Student: The target is a DUF2283 domain-containing protein from Alphaproteobacteria: MKLSYDPKANVAYIRLRERRGDVETLEITADFFVDIDETGAVCGIELLNANEQLVAGDDGRLVFVNQMNGESGELRVA
The starting binder is a nanobody, numbered sequentially along its chain: QVQLQESGGGLVQAGGSLRLSCAASGRTSSLRVMGWFRQAPGKEREFVAAVRLFIGDTYYADSVKGRFTISRDNAKNTVFLQMNSLKPEDTAVYYCAGARALPSRFSPGSWSYWGKGTQVTVSS

Co-folded model of the target and the binder:
């Protein structure tokens, strides 16, 4: 899984896996798009207004939490 | 509110190369995909290539894979189509197109913005 984030362009992309074949993009909301490959699997997610959706309220940090053991990590992205 | 302007078309001998450019202006924040279509006389407009502007993923029609390369310069809101090993069957009007999302099967009817087109003629 790879998160690409450009705070200046205010856009992010989450690549869940390599696409298989061509991609169709579904608009879930005006700021949230899902990429589906030819196998029917979600391969990626594009976020507009990414500054508000990813980092607002977390002081410019992306937080990961493993609920099984309570471990967490964070990345300052803004 | 997006304007697309193609350039770089012309006459070239078979086996030669051309590079098309498409500059976007206006409210370009709504563009997330740009691409190229072509239309030969008496034929329907067909998909050639597309690029996702943020992530850089590219897509090609089978008829041009290995010969054409689409690229982008986001700083200039410009995409390019490098066309190598040109054949007479590549002769067409080439159109730049733009969209908010990658349309299913690259259907022309799903693209929101279009340029006026530029003629490419490949002679024998």
């Amino acid at each position: 899984m790879k998160l690409s984030y450009d705070p200046k362009a205010n856009v992010a992309y989450i690549r869940l896996r390599e696409r298989r074949g061509d991609v169709e993009t579904l608009e879930i909301t005006a700021d949230f798009f899902v990429d589906i490959d030819e196998t029917g699997a979600v391969c990626g997610i594009e976020l507009l207004n990414a500054n508000e959706q990813l980092v607002a309220g977390d002081d410019g940090r992306l937080v990961f939490v493993n609920q099984m053991n309570g471990e967490s990590g964070e990345l300052r992205v803004a | 509110q997006v304007q697309l302007q193609e350039s770089g078309g012309g006459l070239v001998q078979a086996g030669g190369s051309l590079r098309l450019s498409c500059a976007a202006s206006g409210r370009t924040s709504s563009l997330r995909v740009m691409g190229w279509f072509r239309q030969a006389p008496g034929k329907e407009r067909e998909f050639v290539a597309a690029v996702r502007l943020f992530i850089g993923d590219t897509y090609y029609a089978d008829s041009v894979k290995g010969r054409f390369t689409i690229s982008r310069d986001n700083a200039k809101n410009t995409v390019f189509l490098q066309m190598n090993s040109l054949k007479p069957e590549d002769t067409a009007v080439y159109y730049c197109a733009g969209a908010r999302a990658l349309p299913s099967r690259f259907s022309p009817g799903s693209w929101s913005y279009w340029g006026k087109g530029t003629q490419v003629t490949v002679s024998s």

Tutor: Every structure and change in binding here is a computer prediction, not a measurement.

Student: Would you keep the binder's I55P replacement or drop it?

Tutor: Drop it; predicted binding suffers. I55, in CDR2, rests against Y13 on a target strand, and with proline there the model finds no reliable placement for the binder. Proline restricts the backbone, which may not suit the binder in its present form.

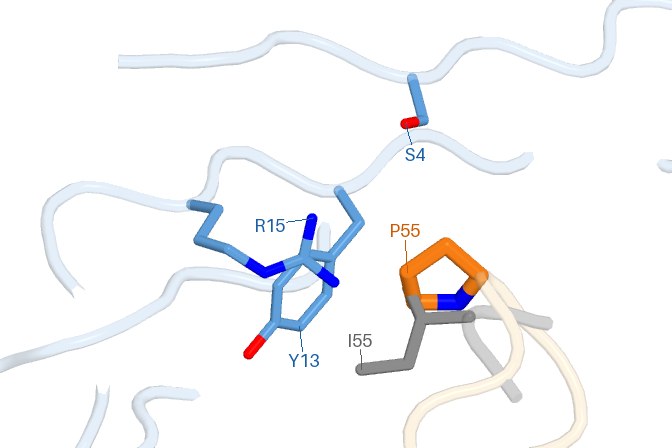
I55P beside target S4, Y13 and R15, with the old side chain gray, the new one orange and target residues blue. Only one of the repeated predictions is pictured each time, with dashes for its possible hydrogen bonds; the text follows the consensus of the predictions, so the two can differ.

Student: Do F54M, D57Q and F106R together reduce affinity?

Tutor: Yes, predicted affinity decreases, and the binding arrangement becomes uncertain. In CDR2 of the parent sequence, F54 lies against target S4, Y5, D6, V11, A12 and Y13, while D57 forms a salt bridge with target R15. In CDR3, F106 touches target D22. Losing F54's ring or D57's charge could hurt, but this mutant cannot separate the effects.

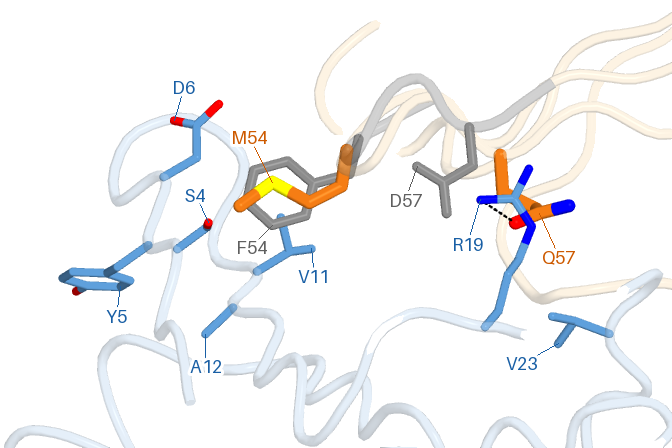
F54M and D57Q with target S4, Y5, D6, V11, A12, R19 and V23.

Student: Does F106R alone raise, lower or preserve binding?

Tutor: It raises predicted binding. Where phenylalanine only leaned on the target's acidic loop residue D22, arginine forms a salt bridge with it and hydrogen-bonds to the backbone of V23. That apparently outweighs losing the backbone hydrogen bond between binder L102 and target T25. It also points to the CDR2 replacements as the previous mutant's trouble. F106R joins the parent sequence.

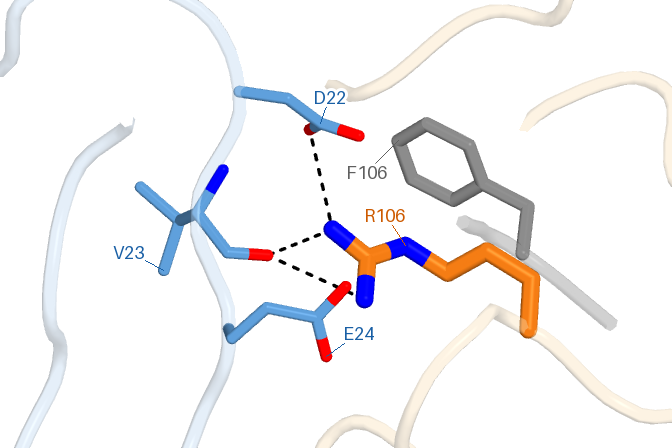
F106R beside target D22, V23 and E24.

Student: Does a mutant with S30D, R106L and G109S show enhanced affinity over the parent sequence?

Tutor: No, its predicted affinity is diminished. Leucine gives up R106's bonds to target D22 and V23 without settling against anything, and binder S104 loses a hydrogen bond to target E24. Positions 30 in CDR1 and 109 in CDR3 make no lasting contact before or after, so the lost polar bonds are a plausible cause.

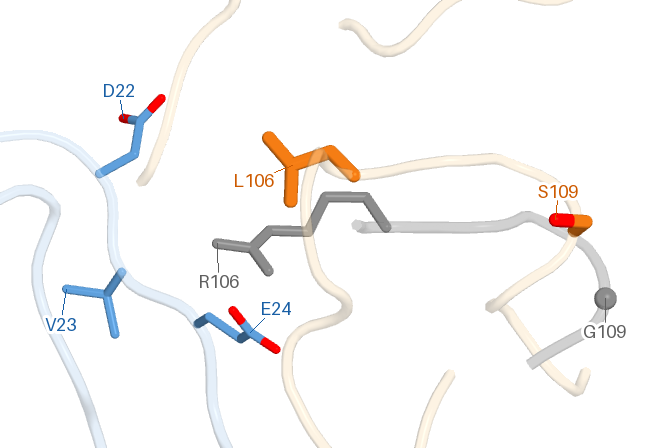
R106L and G109S with target D22, V23 and E24.

Student: With I55P, L102G and R106L, would the complex be more or less stable?

Tutor: More stable, by prediction, and all three enter the parent sequence. In CDR3, L102 only grazed target V23 and T25, whereas G102 restores the backbone hydrogen bond with T25. P55 keeps the contact with target Y13, and L106 trades the salt bridge for packing and a backbone hydrogen bond with D22. Binder R32 gains a salt bridge to target E46, and R52 settles against Y13 and E46, though R32 leaves L48, A101 leaves F33 and S104 loses its bond to E24.

I55P and R106L both appeared in weaker mutants, so context matters. Glycine may let the loop reseat itself, but its contribution is not isolated.

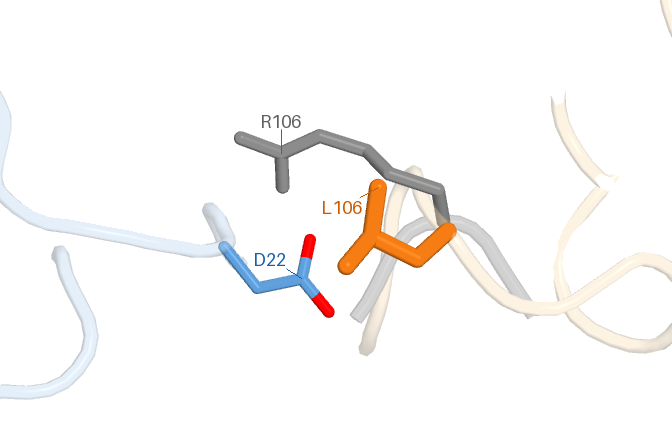
R106L beside target D22, with the old binder laid onto the new pose.

Student: Is a mutant with S30D, A101H and P103A one to keep or drop?

Tutor: Drop it; predicted binding suffers badly, with no convincing complex. In CDR3 of the parent sequence, A101 sits against target T25 and P103 brushes V23 and E24, while S30 has no steady partner. Histidine may be too bulky there, or removing proline may loosen the loop.

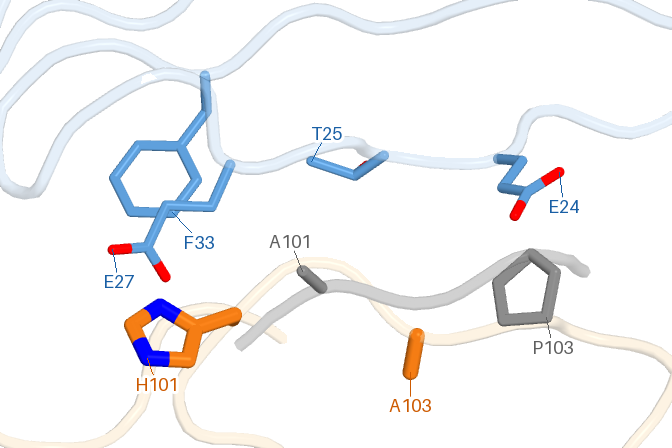
A101H and P103A near target E24, T25, E27 and F33.

Student: Do A101H and P103A reduce affinity when combined with S107L instead?

Tutor: Yes, predicted affinity falls sharply, and again the binder has no dependable position. S107, in CDR3, had no lasting target contact. The shared replacements beside the target's E24 and T25 are the likely problem, though I cannot tell which matters more.

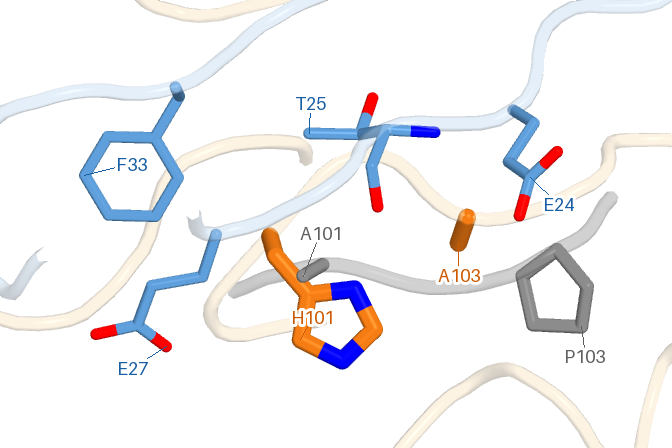
A101H and P103A laid onto the parent's pose, near target E24, T25, E27 and F33.

Student: Do R32S, R100S and S104P raise, lower or preserve binding?

Tutor: They greatly lower predicted binding and leave the pose unresolved. R32 in CDR1 pairs with target E46, R100 in CDR3 pairs with E27, and both lie against F33. Serine has neither their charge nor their reach. S104, also in CDR3, had been hydrogen-bonding to target D22, so each replacement removes something potentially useful.

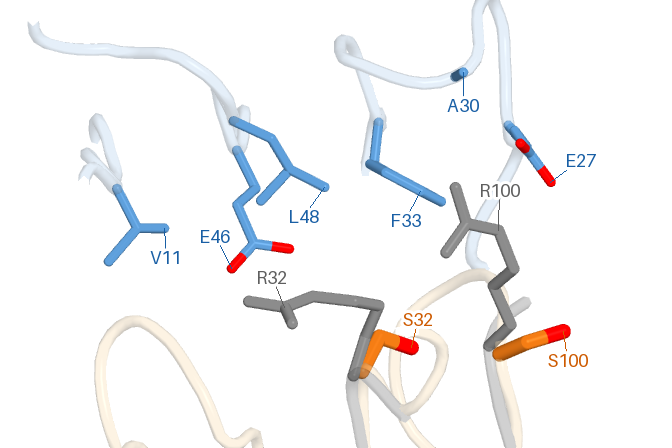
R100S and R32S laid onto the parent's pose, with target E27, A30, F33 and E46.

Student: Does S104P alone enhance affinity over the parent sequence?

Tutor: No, predicted affinity is greatly diminished, with no trustworthy pose. Proline lacks both a hydroxyl and a backbone NH to offer target D22, and it may bend CDR3 unfavorably. Since this replacement is so damaging alone, the previous mutant says little about its arginines.

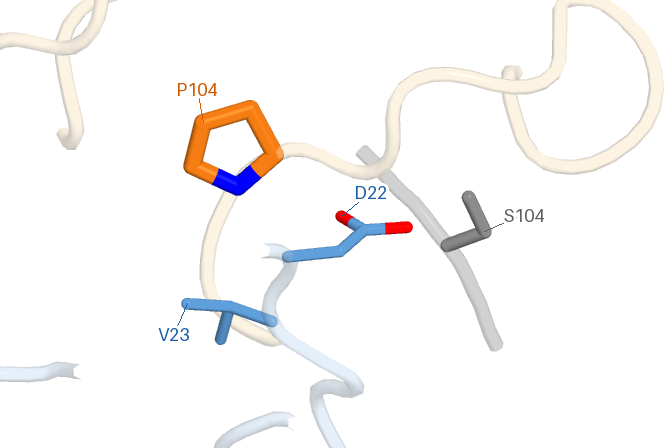
S104P laid onto the parent's pose, beside target D22 and V23.

Student: If F54L went in, would the complex be more or less stable?

Tutor: Much less stable in the model, which can no longer place the binder with confidence. F54 covers the target strands at S4 to D6 and V11 to Y13. Leucine is also hydrophobic, so this patch seems to need the broad, flat shape of a ring.

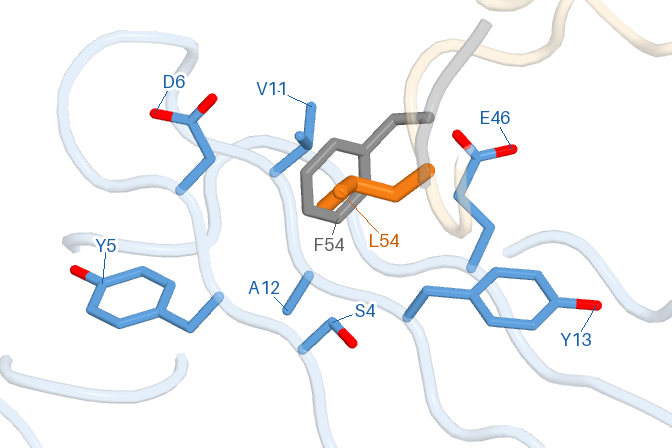
F54L against target S4, Y5, D6, V11, A12 and Y13.

Student: Would you keep or drop P55V, P103K and S104G?

Tutor: Drop them; predicted binding is far weaker, and no clear arrangement emerges. In the parent sequence, P55 touches target Y13, P103 skims V23 and E24, and S104 bonds to D22. Removing both prolines and adding glycine could make the loops too flexible, but individual effects are unknown.

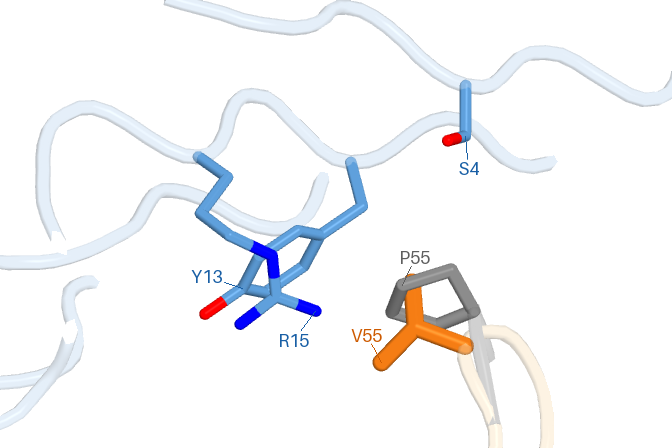
P55V near target S4, Y13 and R15.

Student: Do F54M, D57Y and Y59Q reduce affinity?

Tutor: Yes, predicted affinity drops steeply, without a reliable pose. CDR2 loses F54's ring, D57's charge opposite target R15, and the Y59 ring that rests on target R19. Methionine at 54 may fall short as leucine did, although the other replacements could contribute.

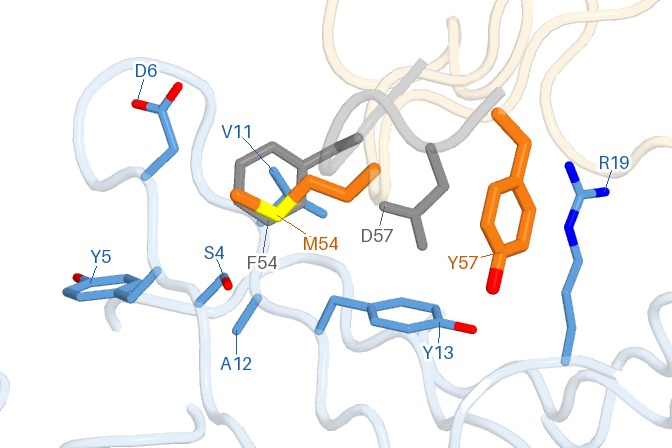
F54M and D57Y with target S4, Y5, D6, V11, Y13 and R19.

Student: Do G102H, P103R and L106K raise, lower or preserve binding?

Tutor: They lower predicted binding substantially. H102 keeps the backbone bond to target T25, R103 only grazes E24 through E27, and K106 swaps leucine's contacts with D22 for a salt bridge. Elsewhere, binder R32 shifts from F33 to L48, R52 gains a bond to T25 and A101 reaches F33, while R52 and R100 lose packing on E46 and E27. These mixed changes do not explain so large a fall, but an added salt bridge evidently guarantees nothing.

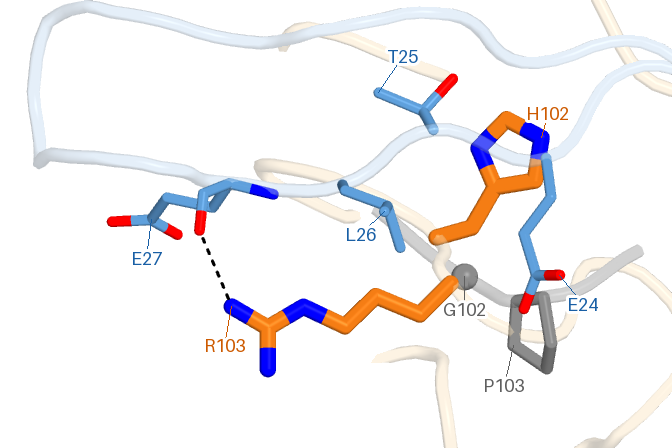
G102H and P103R along target E24, T25, L26 and E27.

Student: Do R32K, D57E and T58W enhance affinity over the parent sequence?

Tutor: No, predicted affinity is much diminished. K32 still touches target F33 and pairs with E46, but the longer E57 switches from target R15 to R19, which CDR2 position 58 scarcely reaches with either side chain. Binder R100 also loses its packing on E27 and F33 and its hydrogen bond to A30's backbone. Conserving charge apparently need not conserve the fit.

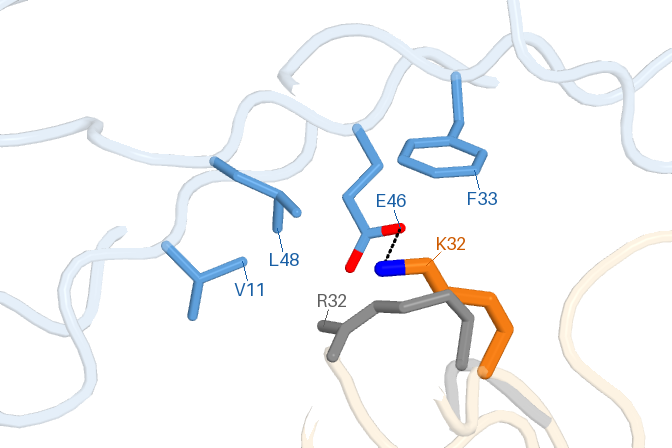
R32K among target V11, F33, E46 and L48.

Student: Would R105F make the complex more or less stable?

Tutor: Much less stable, the model predicts. R105, in CDR3, hydrogen-bonds to target T25 and forms a salt bridge with D35. Phenylalanine keeps the backbone bonds to D22 and V23 and the packing on V23, but cannot make those polar side-chain contacts. Binder R32 and R52 also lose packing on F33 and E46. Arginine's charged tip therefore seems important.

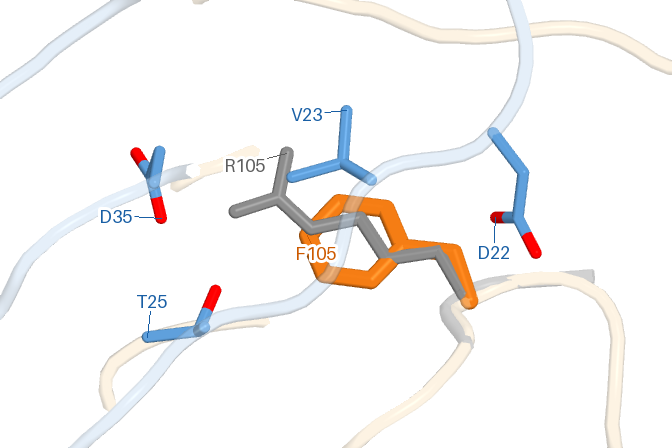
R105F with target D22, V23, T25 and D35.

Student: Keep or drop F54K, Y59K and L106Y?

Tutor: Drop them; predicted binding suffers heavily, and the pose is uncertain. Lysine replaces F54's ring on the target strands, another lysine replaces Y59 beside positively charged target R19, and a larger tyrosine replaces L106 at D22. The missing F54 ring is a likely cause, possibly compounded by charge repulsion at 59.

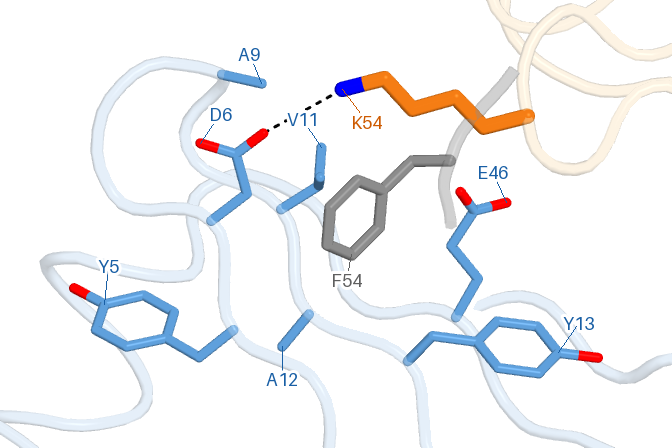
F54K beside target Y5, D6, V11, A12, Y13 and E46.

Student: Does R100I reduce affinity?

Tutor: Yes, predicted affinity decreases greatly, and no credible complex forms. R100 lies along target E27 and F33, pairs with E27's charge and hydrogen-bonds to the backbone of loop residue A30. Isoleucine offers only a short nonpolar surface, suggesting that this site needs reach and polar bonding together.

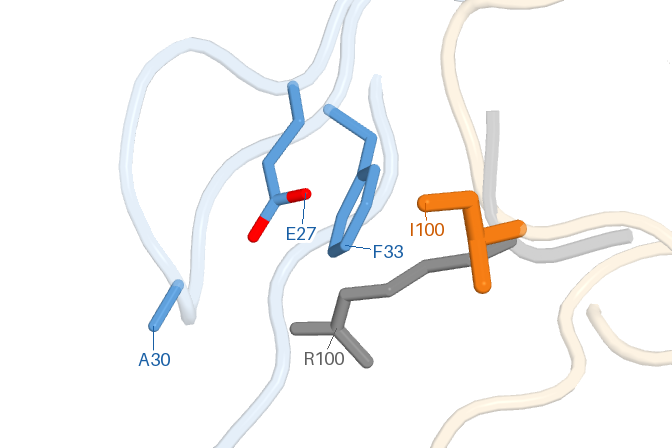
R100I laid onto the parent's pose, with target E27, A30 and F33.

Student: Do P55T, D57R and R105Y raise, lower or preserve binding?

Tutor: They lower predicted binding severely, leaving the binder's position in doubt. Threonine replaces the proline against target Y13, D57R puts a positive charge opposite target R15, and tyrosine cannot reproduce R105's salt bridge with target D35. Either charge change could be responsible.

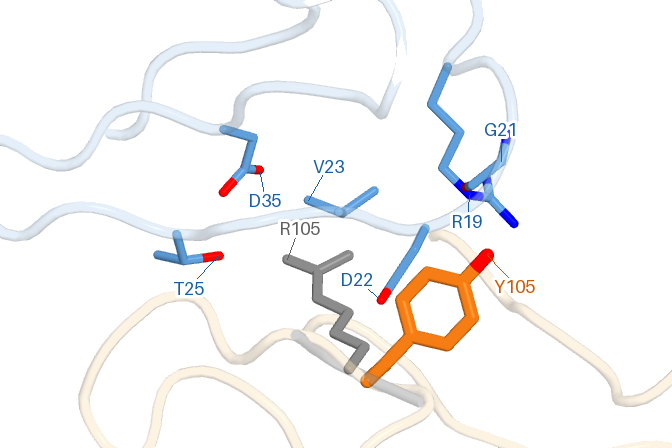
R105Y laid onto the parent's pose, with target D22, V23, T25 and D35.

Student: Do Y59V, A99I and G109S enhance affinity over the parent sequence?

Tutor: Yes, predicted affinity is enhanced, and all three are carried forward. V59 touches target R19 as tyrosine did, while CDR3 positions 99 and 109 have no steady target contact before or after. Binder R105 even loses its backbone bond with V23. The contacts do not explain the gain; better support for the loops is one possibility.

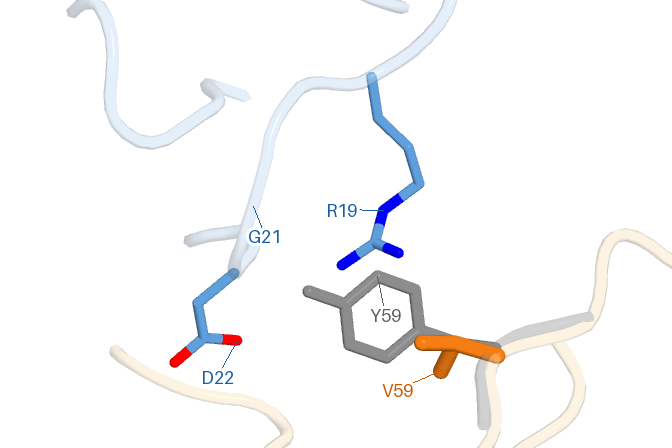
Y59V near target R19, G21 and D22.

Student: Which design is best overall?

Tutor: That last mutant, with a confidently modelled interface and far better predicted binding than the start. It carries I55P, Y59V, A99I, L102G, F106L and G109S: QVQLQESGGGLVQAGGSLRLSCAASGRTSSLRVMGWFRQAPGKEREFVAAVRLFPGDTVYADSVKGRFTISRDNAKNTVFLQMNSLKPEDTAVYYCAGIRAGPSRLSPSSWSYWGKGTQVTVSS

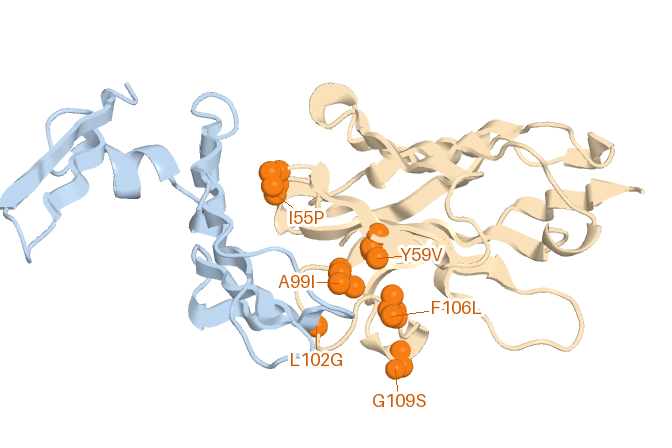
The final complex, with the target pale blue, the binder pale orange and side chains that differ from the start as orange spheres.

Student: What does this target want from a binder?

Tutor: The predictions favor an aromatic ring at binder position 54, covering the target strands around Y5 and Y13, and arginines facing the target's acidic residues. Single replacements support F54, R100 at E27 and R105 at D35, along with S104, whose small polar side chain sits by D22. The modelled contacts also favor R32 at E46, R52 at D35 and E46, and D57 at R15, though none is tested alone.

In CDR3, the best design has small residues at 101 and 102, proline at 103 and a backbone bond to target T25. Positions 55, 59 and 106 accept modest nonpolar side chains in the right company. The predictions argue against removing F54's ring, making 100 or 105 hydrophobic, putting proline at 104, or changing 101 and 103 together to histidine and alanine, and they favor judging each replacement alongside its neighbors.